# Substitutions in a minibinder directed against FliW

Target, flagellar assembly factor FliW from Brockia lithotrophica: MHAWLGTYEFPHGLPGFPGSTRWRLEFLEAPFFLLVAEEDERIALPLVAPELVVNPYRLHVSPETWAYAFGDPPRPEDVLVLAVVAVRDSVAASTVNLLAPIVFDVRRRRAAQILQESGEYPLRAPLFREGDGRARPRAQGR

Starting design, a 78-residue minibinder: MSLYERLEEEFGGKPFDEEKDKEKFKKFFEKELDEVAEKVGKEEVDKEVSEFFKKVKSLSPALLVYFMLYLMFKYLFN

In silico complex, binder last:
Amino acid sequence: MHAWLGTYEFPHGLPGFPGSTRWRLEFLEAPFFLLVAEEDERIALPLVAPELVVNPYRLHVSPETWAYAFGDPPRPEDVLVLAVVAVRDSVAASTVNLLAPIVFDVRRRRAAQILQESGEYPLRAPLFREGDGRARPRAQGR
Amino acid sequence: MSLYERLEEEFGGKPFDEEKDKEKFKKFFEKELDEVAEKVGKEEVDKEVSEFFKKVKSLSPALLVYFMLYLMFKYLFN
């Protein structure tokens, strides 16, 4: 895990932050990471391993997308995949972007947000599922 | 107003003060922290919060959200 941390180049930036091409991957407490813009540490994104939400999680990415994002695709053993946690009005309503994960090449220290070509991964998957664990049955009177 | 905007308004532009900012955090997230305390007890929550505020050197809305995500995931929805 410590081998993953530190600065990555995003040659195309991140959507919404195109001028920010250097980001630092930080970790304080499991299972979340924090991706912090080098130029302004107030700009930061919480990240989580997508397998926390759906397991297995598989990348389905075209060769064209790999070439645009990385030139030469990363070796499989150098790949770390993390998904952005979107927090809007409350922490409890947070969602995970399974459609466009961030792919890190931990050897070359390059990364990109990549659009999945699979139709099975939503843009906004609940992080905290309603009734997680056990849904309470509705009692009587239905 | 978004959660990030509300946190920036409450915590932004001020020097870090461990005890004052810890108390502001507890008040700001009182409902969420009370839910966690129902599961694990107030003493465990207070310990987690105090340890966090001893470790940090500065605060940002993103860091506070990160910590609240951690607490809720660990104790409420794991």

The site is a largely hydrophobic surface formed by the target's Leu28, Phe32, Leu34, Pro46, Leu52 and Phe128, with its Val87–Ala92 loop alongside. The binder lays helix 4 across this surface, while helix 1 meets the loop. All structures and effects described here come from calculation, and none has been measured experimentally.

## Design 1: Y4F/R6Y/L69M/F73W

In binder helix 1, Tyr4 touches target Val87 and Arg6 hydrogen-bonds to the Asp89 backbone. In helix 4, Leu69 and Phe73 cover the surface around target Phe32 and Phe128. Replacing all four is predicted to impair binding. Positions 4 and 6 lose steady contact, and Met69 gives up target Val85, Val87 and Phe128. Trp73 adds target Leu127, apparently too little to compensate.

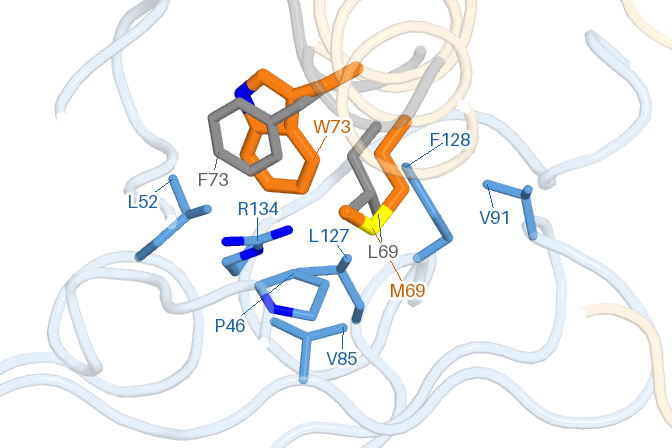
L69M and F73W near target Pro46, Leu52, Val91 and Phe128, with old side chains in gray, new ones in orange and target residues in blue. Throughout, dashed lines are the polar contacts of just the one model drawn; the text goes by what most predictions agree on, which may be fewer bonds.

## Design 2: F77R

Binder Phe77, just beyond helix 4, rests against target Phe128. Arginine here ranks better, and this design becomes the running best. Arg77 hydrogen-bonds to the backbone of target Leu52 and Leu127. Its long side chain suits such carbonyl acceptors, which probably outweighs both the nearby positive charge of target Arg129 and the lost contact between binder Phe73 and target Phe128.

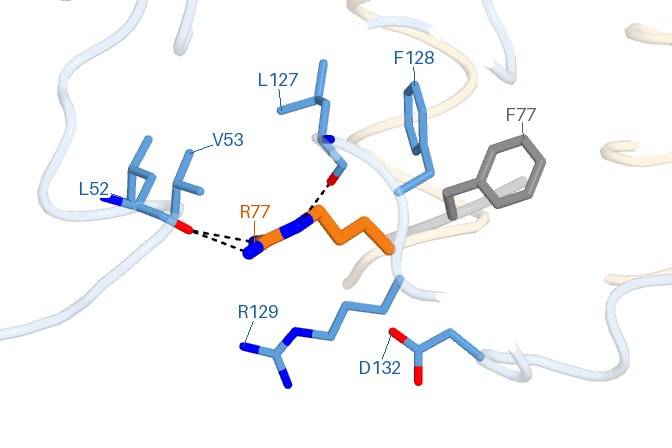
F77R with target Leu52, Leu127, Phe128 and Arg129.

## Design 3: L3T

Binder Leu3, in helix 1, lies against target Asp89 and Ser90 and forms a backbone hydrogen bond with Arg88. Threonine is strongly disfavored by the calculation. It keeps that bond, adds hydrogen bonds to the loop backbone and touches target Val87, but the original packing disappears, as does binder Leu69's contact with Val87. Leucine's nonpolar bulk seems to be worth more than the added polar contacts.

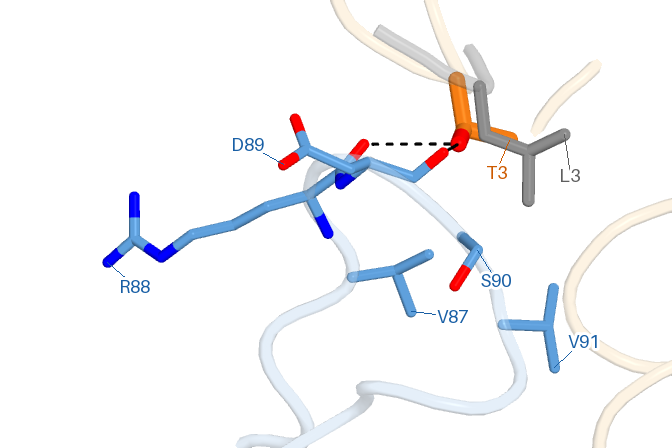
L3T beside the target loop from Val87 to Val91.

## Design 4: M1I/E38S/M72L/R77K

Binder Met1 grazes target Asp89, and Glu38 in helix 2 has no steady partner. Met72 in helix 4 touches target Val91, Ala92 and Phe128, while Arg77 bonds to the Leu52 and Leu127 backbone. The combination is far inferior by the score. Leu72 keeps the same neighbors, and Lys77 loses the bond to Leu52 but gains a salt bridge with target Asp132. The binder shifts and helix 1 loses its hydrogen bonds to the loop, a plausible cost that cannot be assigned to one substitution.

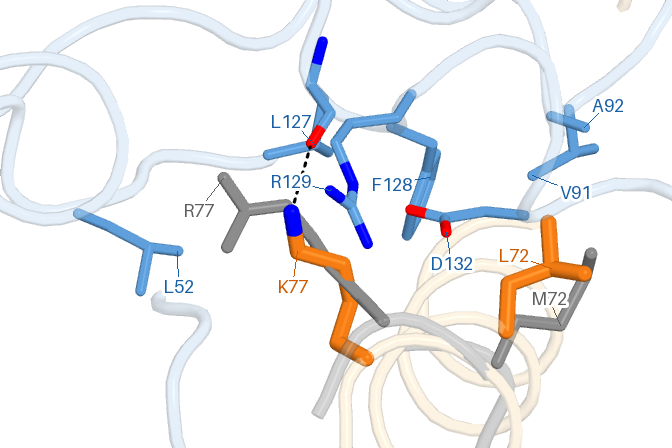
R77K and M72L with target Val91, Leu127, Phe128 and Asp132.

## Design 5: L3I/V65A/Y66F/F73W

Binder Leu3 holds the target loop, Val65 touches target Val87, and Phe73 sits by target Phe32 and Leu52. Tyr66, in helix 4, lies against target Leu28, Phe32, Phe33 and Leu34 and hydrogen-bonds to the nearby backbone. This design ranks worse. Phe66 keeps the packing but lacks the hydroxyl needed for those bonds. The binder also moves, losing hydrogen bonds from positions 3, 6 and 77, so the penalty may be spread widely.

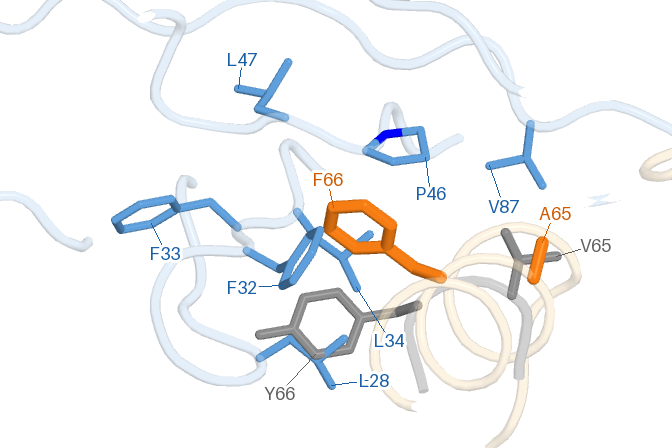
Y66F and V65A with target Leu28, Phe32, Leu34, Pro46 and Val87.

## Design 6: Y4M/Y66K/M72F/F73M

Binder Tyr4 contacts target Val87, Tyr66 occupies the patch around target Leu28 and Phe33, and Met72 and Phe73 lie against target Val91 and Leu52, respectively. The substitutions are predicted to impair binding severely. Positions 72 and 73 remain packed, but Met4 disengages, and Lys66 loses both Phe33 and the backbone hydrogen bonds. A charge in this nonpolar patch is a likely contributor.

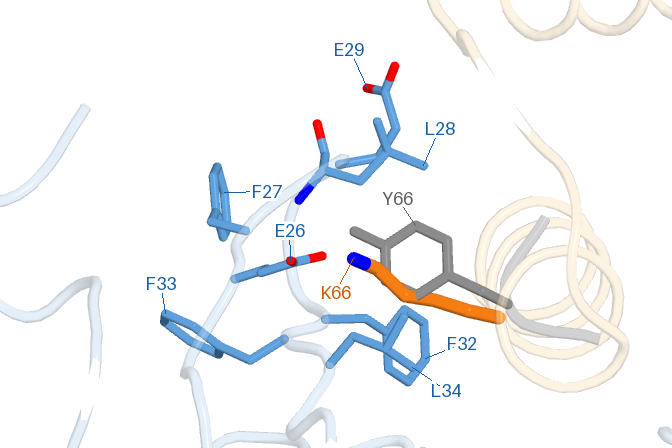
Y66K near target Leu28, Glu29, Phe32 and Leu34.

## Design 7: Y66V

Here binder Tyr66 alone changes, removing the ring that spans target Leu28, Phe32, Phe33 and Leu34. The design ranks far worse. Val66 touches target Leu28, Leu34 and Pro46 but neither phenylalanine, and forms no hydrogen bonds. The binder shifts, with Leu3 and Tyr4 losing contacts to the target loop. Valine is probably too short to fill the patch.

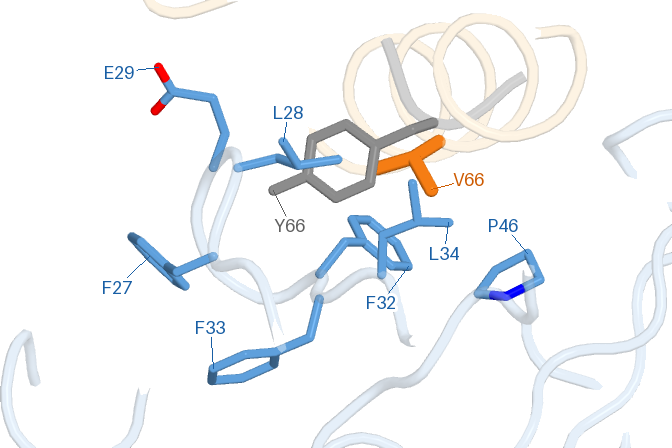
Y66V with target Leu28, Phe32, Phe33, Leu34 and Pro46.

## Design 8: M72N

Binder Met72 extends from helix 4 between target Val91, Ala92 and Phe128. The calculation strongly disfavors asparagine. Asn72 no longer reaches Ala92, the binder is displaced, and helix 1 again loses contacts with the loop. A short, polar amide is presumably a poor match for these nonpolar neighbors.

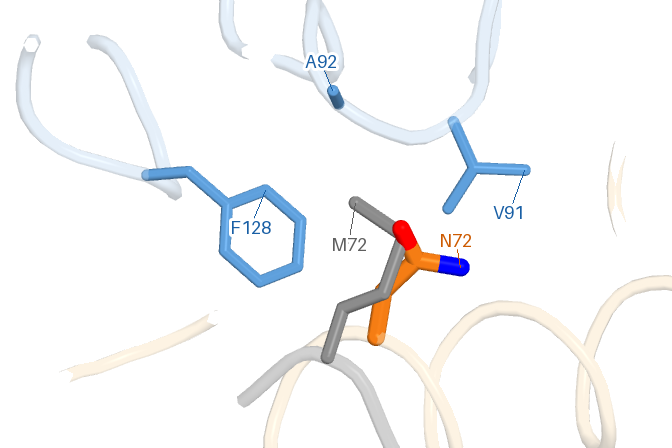
M72N with target Val91, Ala92 and Phe128.

## Design 9: Y66K

Lysine now replaces binder Tyr66, with its backbone hydrogen bonds and packing around target Phe32, without accompanying changes. The result is far inferior by the score. Lys66 still lies along target Leu28, Phe32 and Leu34 but loses Phe33 and the hydrogen bonds. This substitution could therefore account for much of the decline in design 6, probably because its charge finds no partner.

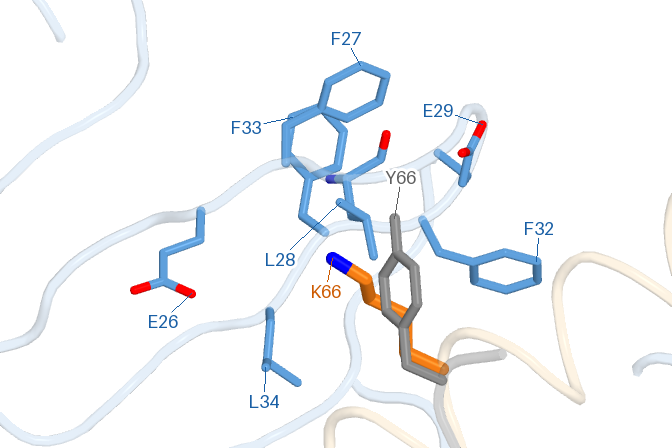
Y66K among target Leu28, Phe32, Phe33 and Leu34.

## Design 10: E10A/L59F/Y66L/M68I

Binder Glu10 in helix 1 and Leu59 in a loop make no steady target contact. Tyr66 fills the patch around target Phe32, and Met68 touches target Val91. Together the substitutions rank far worse. Ile68 retains Val91, while Leu66 gains target Pro46 but loses Phe33 and the hydrogen bonds. The binder shifts, loosening helix 1 from the loop, though which substitution drives this is unresolved.

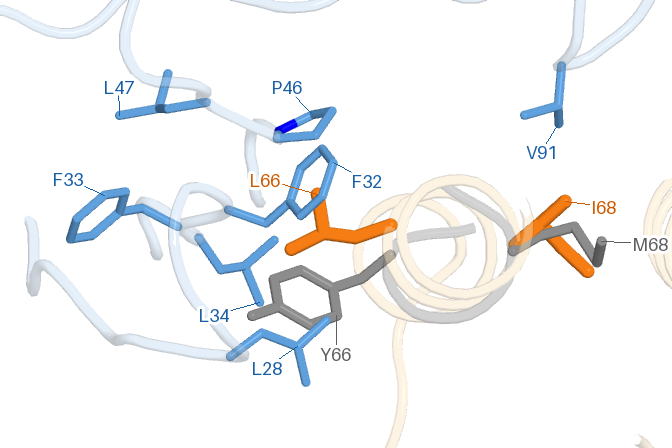
Y66L and M68I with target Leu28, Phe32, Pro46 and Val91.

## Design 11: L3K

Lysine replaces binder Leu3, which contacts target Arg88, Asp89 and Ser90. A large impairment of binding is predicted. Lys3 makes no steady contact, even with the acidic Asp89, and the binder settles differently, with Tyr4, Arg6 and Met68 also releasing the loop. As with threonine, the result suggests that leucine helps seat helix 1.

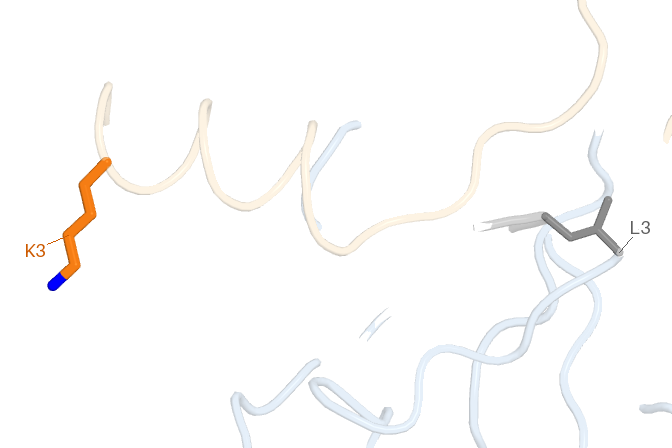
L3K with the old binder superposed on the new pose, where no target residue is near enough to be drawn.

## Design 12: A62V/V65I/M68Y/Y70F

All four positions belong to binder helix 4. Ala62 grazes target Leu34 and Ala44, while Val65, Met68 and Tyr70 touch target Val87, Val91 and Glu29, respectively. This set is heavily disfavored by the calculation, which yields no reliable arrangement of the complex. Enlarging positions 62, 65 and 68 together may crowd the interface, but there are no dependable contacts to confirm it.

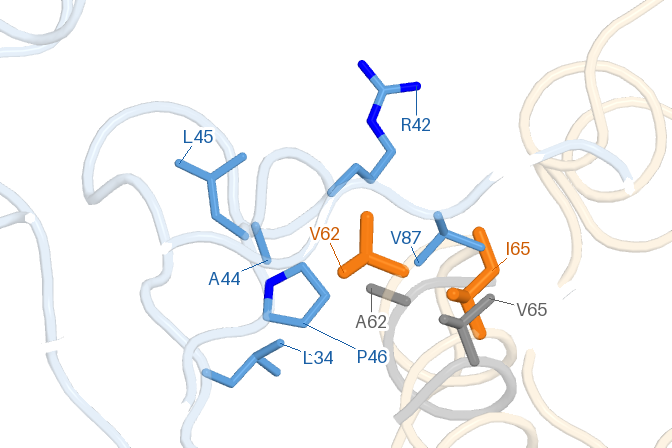
A62V and V65I near target Leu34, Ala44, Pro46 and Val87.

## Design 13: K55F

Binder Lys55, in helix 3, forms a salt bridge with target Glu29. Phenylalanine is inferior by the score. Its ring finds target Leu28, but this nonpolar contact apparently does not repay the loss of the charge pair.

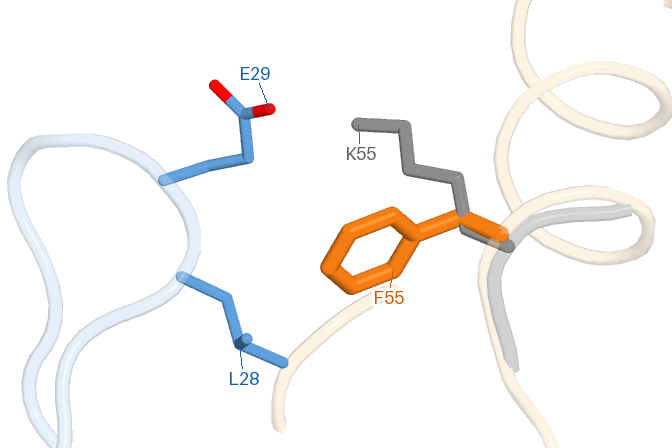
K55F with target Leu28 and Glu29.

## Design 14: R77M

Binder Arg77, hydrogen-bonded to the backbone of target Leu52 and Leu127, becomes methionine. The design ranks worse. Met77 is long and flexible, but its side chain cannot donate hydrogen bonds and finds no steady contact. This supports the inference that arginine's polar tip is what matters.

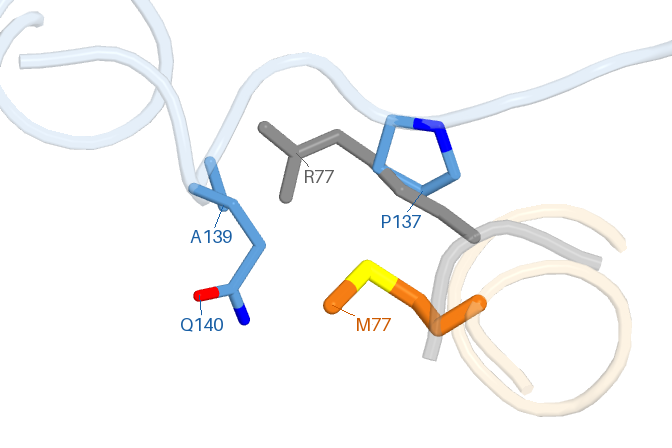
R77M with the old binder superposed on the new pose, near target Pro137, Ala139 and Gln140.

## Design 15: R6K/Y66F/M72K/F73Y

Binder Arg6 bonds to the backbone of target Asp89, while Tyr66, Met72 and Phe73 cover the hydrophobic surface around target Phe32, Val91 and Leu52. These substitutions are predicted to impair binding greatly. The binder shifts, and positions 6 and 66 lose their hydrogen bonds. Lys72 loses target Val91, and Tyr73 loses target Leu127. Charge at position 72 may contribute, in keeping with the asparagine result.

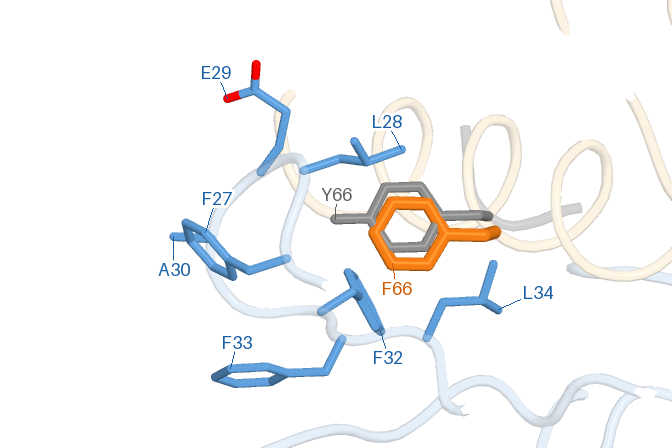
Y66F with target Leu28, Glu29, Phe32, Phe33 and Leu34.

## Design 16: E32D/Y66L/L69I/F73V

Binder Glu32, in helix 2, has no steady partner. Tyr66, Leu69 and Phe73 all touch target Phe32 and between them extend from Leu28 to Leu52. This design is superior by the score and becomes the running best.

Leu66 forms no hydrogen bonds but covers target Leu28, Phe32, Phe33, Leu34 and Pro46. Ile69 meets target Phe32, Val91 and Leu127, and Val73 meets Phe32, Leu52 and Phe128. Binder Asp32 only grazes Val91, but binder Glu8, Phe29 and Glu35 gain contacts with target Arg42, Val91 and Arg134, respectively. The compact side chains may let the helices settle more closely. Because Y66L also appears in the much poorer design 10, the gain can only be credited to the combination.

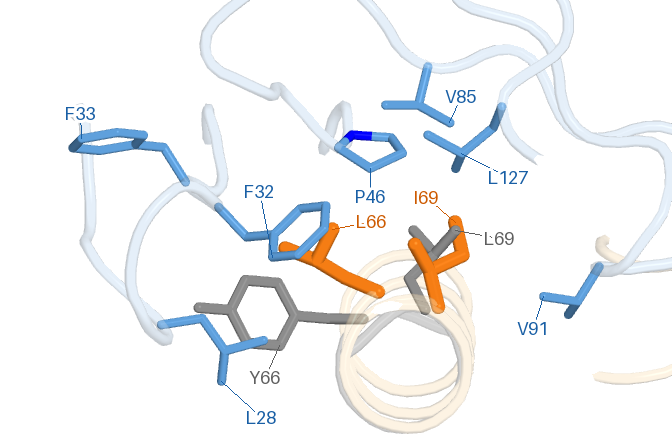
Y66L and L69I with target Leu28, Phe32, Phe33, Pro46, Val91 and Leu127.

## The resulting design

Design 16, carrying E32D/Y66L/L69I/F73V/F77R, is the best overall. It ranks far better than the starting design, and its interface is predicted with confidence.

Final sequence: MSLYERLEEEFGGKPFDEEKDKEKFKKFFEKDLDEVAEKVGKEEVDKEVSEFFKKVKSLSPALLVLFMIYLMVKYLRN

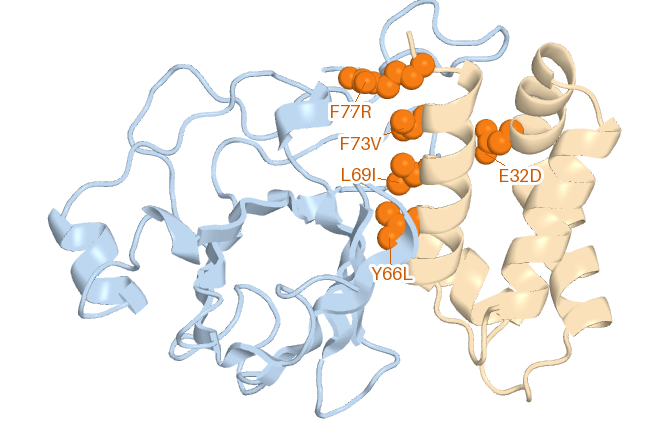
The final complex, with the target in pale blue, the binder in pale orange and the substituted side chains as orange spheres.

## What FliW asks of a binder

The predictions favor a nonpolar face on binder helix 4, carried by positions 66, 69, 72 and 73. Position 66 needs enough hydrophobic reach to cover target Leu28, Phe32, Phe33 and Leu34. Tyrosine serves, as does leucine in the company of Asp32, Ile69 and Val73, so the tyrosine's hydrogen bonds appear dispensable in that setting. Methionine suits position 72, between target Val91 and Phe128.

Around this core, the calculations favor binder Leu3 against the target's Arg88–Ser90 segment, Lys55 paired with target Glu29, and Arg77 reaching the backbone of target Leu52 and Leu127. Binder Tyr4 and Arg6 also hold the loop, although neither is varied alone.

The predictions argue against threonine or lysine at position 3, valine or lysine at 66, asparagine at 72, and the nonpolar replacements tried for Lys55 and Arg77. With less certainty, they also discourage enlarging several helix 4 side chains at once.